# Shaping a minibinder for a GCN5-related N-acetyltransferase

An exposed isoleucine, set on a helix among lysines and arginines, marks the binding site on the target, a GCN5-related N-acetyltransferase from Exiguobacterium. The binder is a 72-residue minibinder.

Target sequence: MMIRPVKEDDLKDILAIYNEGIEDRIATLETDTKELSFMEDWYRERTPRYAGFVAYEGTTILGFISLDPYNPRPVYQSVGELSVYITRTHRGQGIGRQLLHVIEEHAITQGFHKLILFTFPFNKIGQKLYIRSGFRIVGTFKEQGMLNGYYVDVLAMEKLLPKTIDDQI

Starting design: SSDWFDLSPDEYALVEEMQVFLMKAQRGEYTKEEAKAIEEELKRRAEELGFDVPFVLDVLGDEDDYFFYYKR

However plausible, the structures and binding effects described here are computed, not measured. Each round makes substitutions in the working design, the best binder so far.

## Round 1

Binder L22 rests on target F122 and K124, V59 grazes target K124, and Y69 hydrogen-bonds to target E143. What does L22A/V59M/Y69F do?

Result: It is predicted to diminish binding and is dropped. No reliable pose emerges, but the shorter side chain at 22 or the missing hydroxyl at 69 could be responsible.

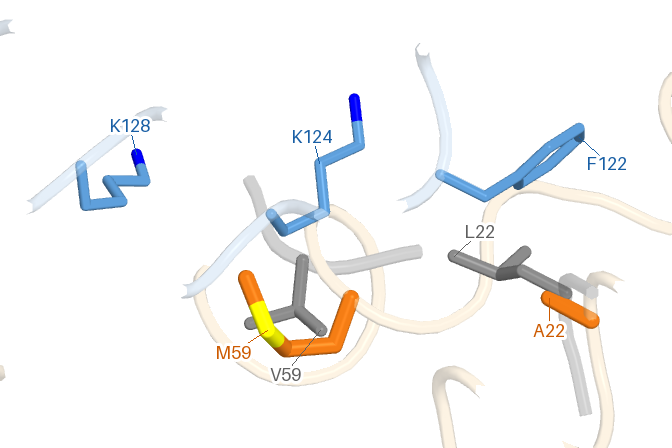
L22A/V59M near target F122, K124 and K128, with old side chains gray, new ones orange and target residues blue. In every panel, a dashed line is a polar contact in that particular model; the text counts only contacts that most of the models share.

## Round 2

In binder helix 1, Y12 lies against target R91, G92 and I125, hydrogen-bonding to the G92 backbone, while M23 meets target R25 and F122. How does Y12Q/M23E fare?

Result: It comes out far behind in the prediction. Its placement is uncertain; polar side chains probably replace these nonpolar contacts poorly.

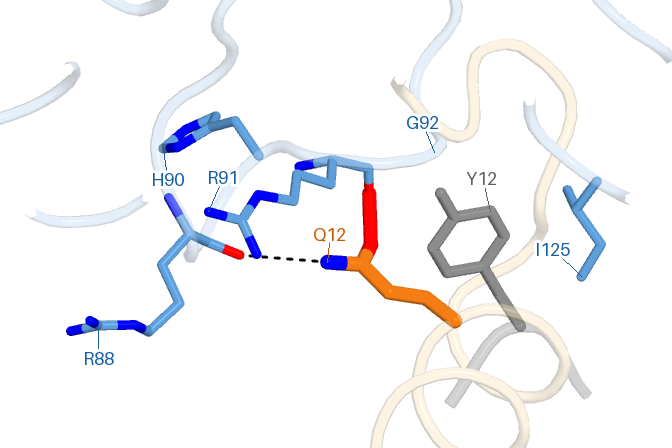
Y12Q beside target R91, G92 and I125.

## Round 3

Binder L22 and M23 both touch target F122, and D58 in helix 3 forms a salt bridge with target K128. What follows from L22Y/M23Y/D58E?

Result: The variant is expected to be a weaker binder and lacks a dependable pose. The tyrosines may crowd F122, or the longer acid may fit K128 less well.

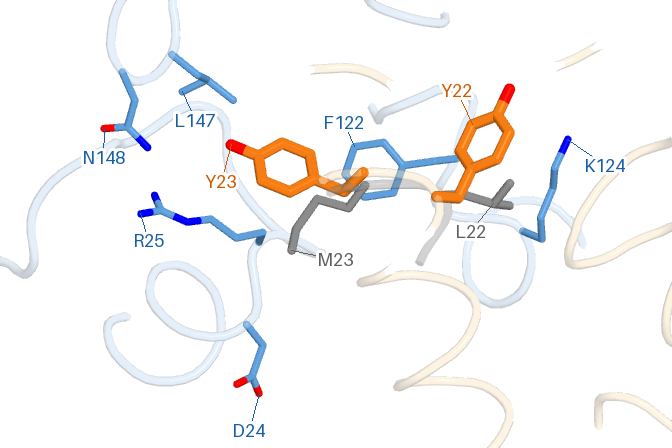
L22Y/M23Y with target R25, F122 and K124.

## Round 4

Binder Y12 reaches target R91, G92 and I125, whereas V59 in helix 3 only brushes target K124. What about Y12H/V59D?

Result: The pair is computed to be highly unfavorable, with no trustworthy pose. Histidine may be too small and polar here, though the added charge at 59 could also matter.

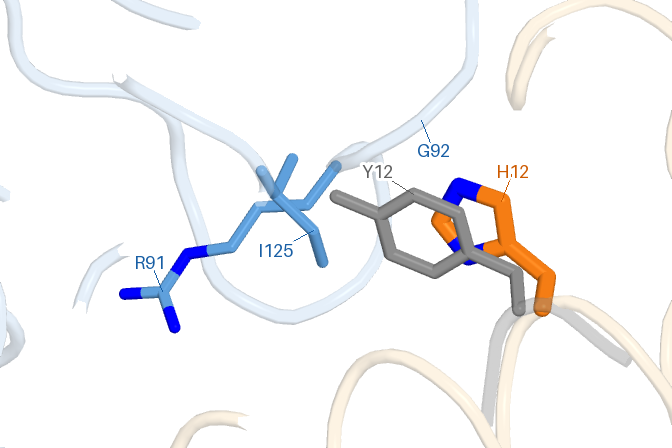
Y12H, overlaid on the earlier pose, with target R91, G92 and I125.

## Round 5

Binder M23 sits against target R25 and F122, and Q26, a turn further along, skims target F122, V152 and D153. What is the effect of M23E/Q26R?

Result: It is predicted to be severely damaging, and the pose is unresolved. Although each new charge has a possible partner nearby, charged groups may suit the F122 ring badly.

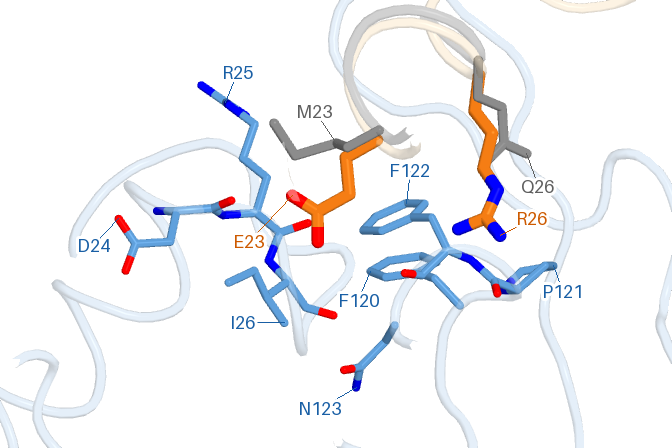
M23E/Q26R, overlaid on the earlier pose, near target R25, I26 and F122.

## Round 6

Binder Y12 covers target R91, G92 and I125, and L22 contacts target F122 and K124. How does Y12N/L22D compare?

Result: A much weaker binder is expected. Without a credible pose, the best guess is that short polar residues give up hydrophobic packing.

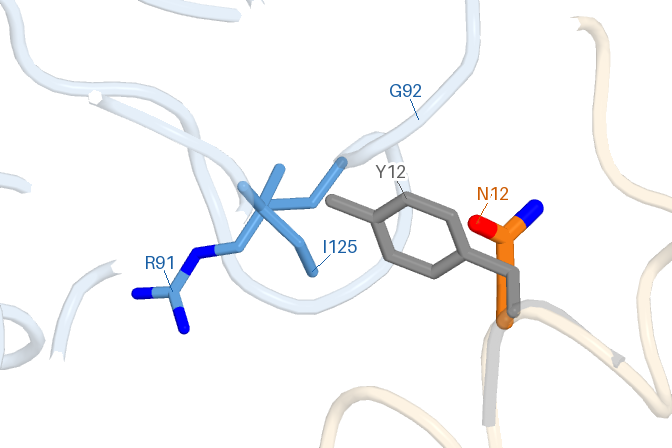
Y12N, overlaid on the earlier pose, beside target R91, G92 and I125.

## Round 7

Binder loop residue F5 leans on target K128, L129 and R132. Binder Q19 touches target N123 and I125 and hydrogen-bonds to the backbone of K124 and I125. What does F5E/Q19M bring?

Result: It comes out behind in the prediction, so the starting sequence remains the working design. The pose is unclear, but methionine cannot reproduce the amide's hydrogen bonds and glutamate lacks the ring; either could explain the loss.

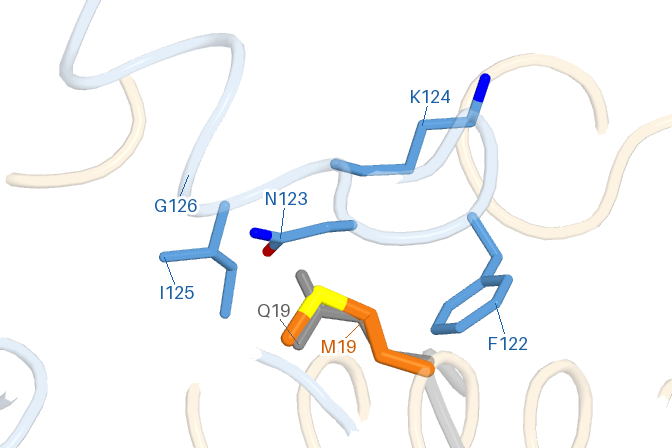
Q19M with target N123, K124 and I125.

## Round 8

Binder Q26 lightly touches target F122, V152 and D153, R27 lies near the like-charged target R25, and loop residue D65 has no lasting contact. What happens with Q26Y/R27H/D65E?

Result: It is predicted to boost binding and becomes the working design. Y26 settles on target F122 and H27 on target Y150, while E65 stays free. Binder Q19 and M23 now reach target I26, and E29 pairs with target R25. Aromatic packing and reduced repulsion probably help, though their shares cannot be separated.

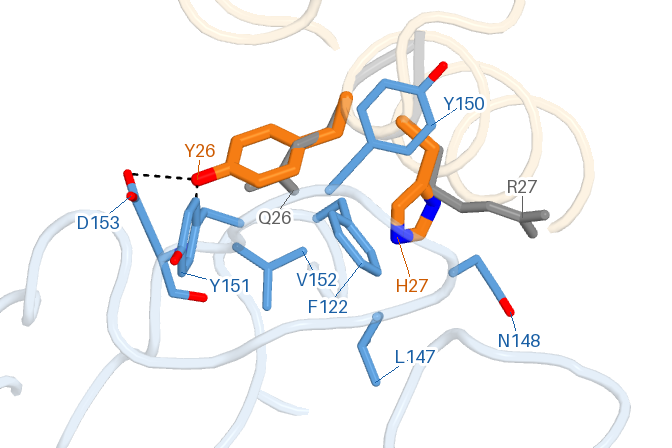
Q26Y/R27H among target F122, Y150, V152 and D153.

## Round 9

Binder Y26 rests on target F122 and H27 on target Y150, while loop residue K71 has no regular partner. Where does Y26N/H27R/K71N land?

Result: Far behind in the prediction, so it is discarded. No firm pose is found, but removing both rings and restoring a positive charge near target R25 plausibly undoes the previous gain.

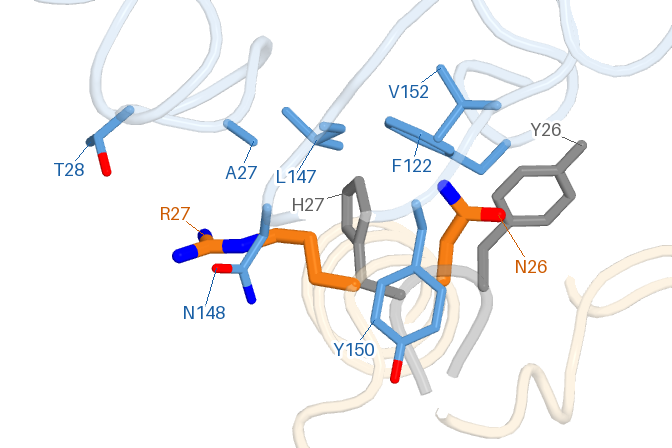
Y26N/H27R near target F122, L147 and Y150.

## Round 10

In the binder's opening loop, W4 lies across target K124, I125 and K128, and F5 against target K128 and R132. What does W4D/F5M do?

Result: It is predicted to diminish binding sharply and is set aside. The pose is uncertain; large rings probably cover the isoleucine and the lysines' hydrocarbon stems better than these replacements.

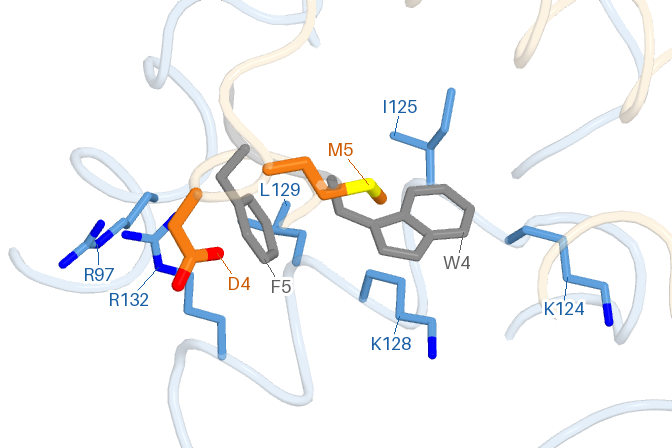
W4D/F5M, overlaid on the earlier pose, with target K124, I125, K128 and R132.

## Round 11

Binder W4 covers target K124, I125 and K128, V20 in helix 1 grazes target I26, and D58 pairs with target K128. How does W4Q/V20L/D58Y fare?

Result: The set is computed to be strongly unfavorable and is not kept. With no reliable pose, loss of the tryptophan ring, the salt bridge or both is the likely cause.

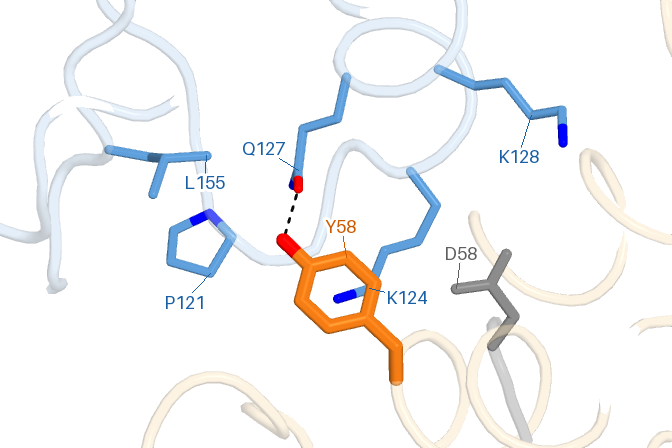
D58Y beside target K124, Q127 and K128.

## Round 12

Binder loop residues S2 and F68 make no persistent contact with the target. What comes of S2K/F68K?

Result: It is predicted to be advantageous and is carried forward. K2 remains unengaged, while K68 forms a salt bridge with target D153. That attraction may outweigh its closeness to the positive target K142.

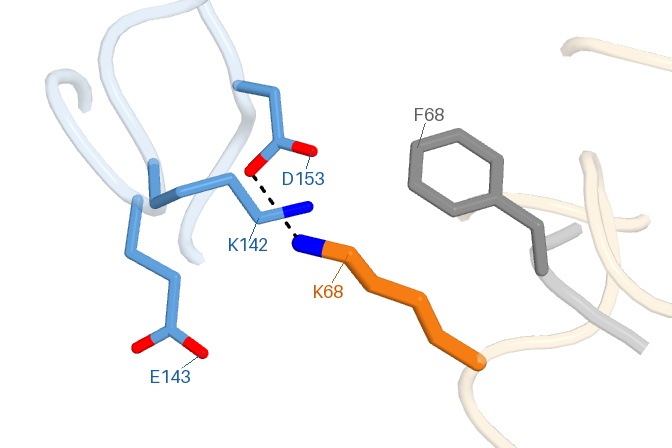
F68K, with the old binder overlaid on the new pose, near target K142, E143 and D153.

## Round 13

Binder M23 nestles against target R25, I26 and F122, and Y26 against target P121 and F122. What about M23S/Y26N?

Result: A far weaker binder is expected, and the working design stands. S23 still touches target F122 and hydrogen-bonds to the R25 backbone, but N26 hardly reaches target F122 and Y150. Binder Q19, L22 and H27 also lose contacts. The new hydrogen bond apparently cannot repay the lost packing.

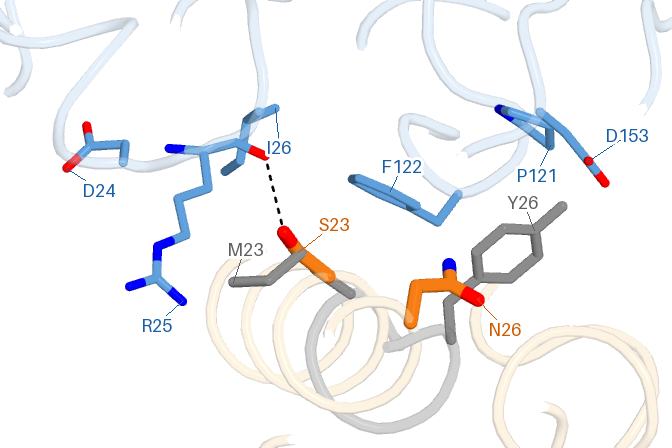
M23S/Y26N with target R25, I26, P121 and F122.

## Round 14

Binder Y12 still lies against target R91, G92 and I125, now without its hydrogen bond, and loop residue F51 has no stable target contact. What does Y12F/F51L change?

Result: The pair is computed to be favorable and joins the working design. F12 keeps the same partners, suggesting that the hydroxyl is dispensable, and L51 gains none. The contacts do not explain the improvement.

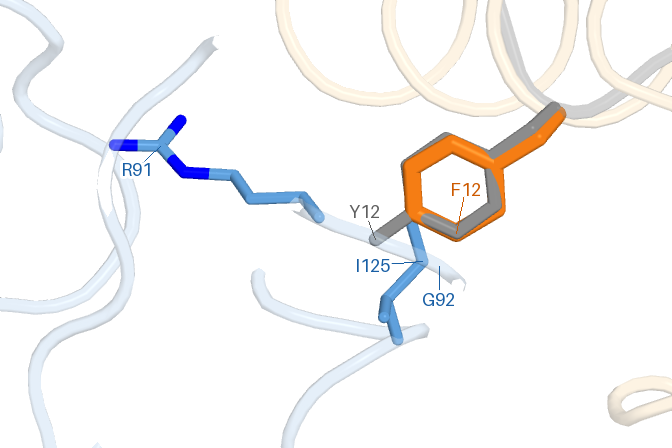
Y12F against target R91, G92 and I125.

## Round 15

Binder D3 forms a salt bridge with target R132, and F5 touches target K128, L129 and R132. Binder H27 meets target F122, Y150 and V152, its backbone hydrogen-bonding to Y150. How does D3E/F5R/H27R compare?

Result: It is predicted to be very damaging and is rejected. E3 loses the salt bridge, R5 presses on target R132, and R27 touches target L147, close to R25. Binder M23 leaves target I26, although Y69 gains a hydrogen bond to the target Y151 backbone. Charge repulsion and lost packing probably dominate.

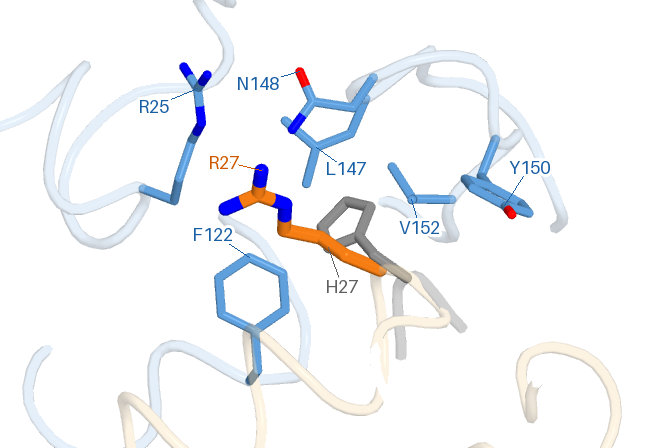
H27R among target R25, F122, L147 and Y150.

## What does this target want from a binder?

The best design carries S2K/Y12F/Q26Y/R27H/F51L/D65E/F68K. It is expected to be a much stronger binder than the start, and its interface is modelled with confidence.

Final design: SKDWFDLSPDEFALVEEMQVFLMKAYHGEYTKEEAKAIEEELKRRAEELGLDVPFVLDVLGDEDEYFKYYKR

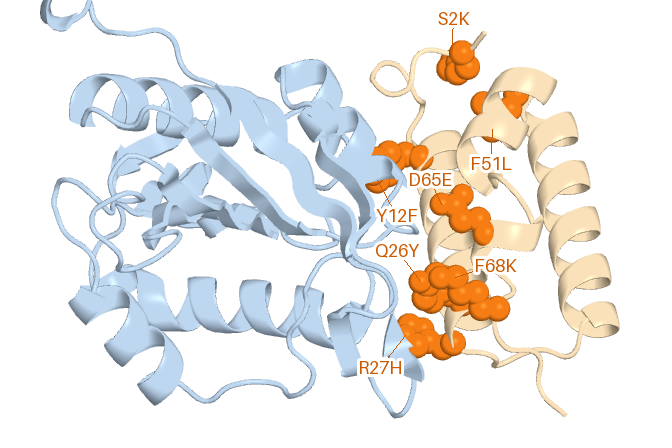
The final complex, target pale blue and binder pale orange, with side chains that differ from the start as orange spheres.

The predictions favor a largely nonpolar face on binder helix 1: F12 and V15 on target I125, L22 on target K124, M23 and Y26 on target F122, and H27 on target Y150. Within that face, the Q19 amide hydrogen-bonds to the target backbone. Nearby, the binder's W4 and F5 rings cover the target helix from K124 to R132.

Around this core they favor complementary charges: acids at binder positions 3, 16, 29 and 58 facing target R132, R91, R25 and K128, respectively, and lysine at 68 facing target D153.

They disfavor small polar or charged replacements at binder positions 4, 12, 22, 23 and 26, and arginine at 5 or 27, next to the target's own arginines. Because the substitutions always come in groups, each single-position preference remains an inference.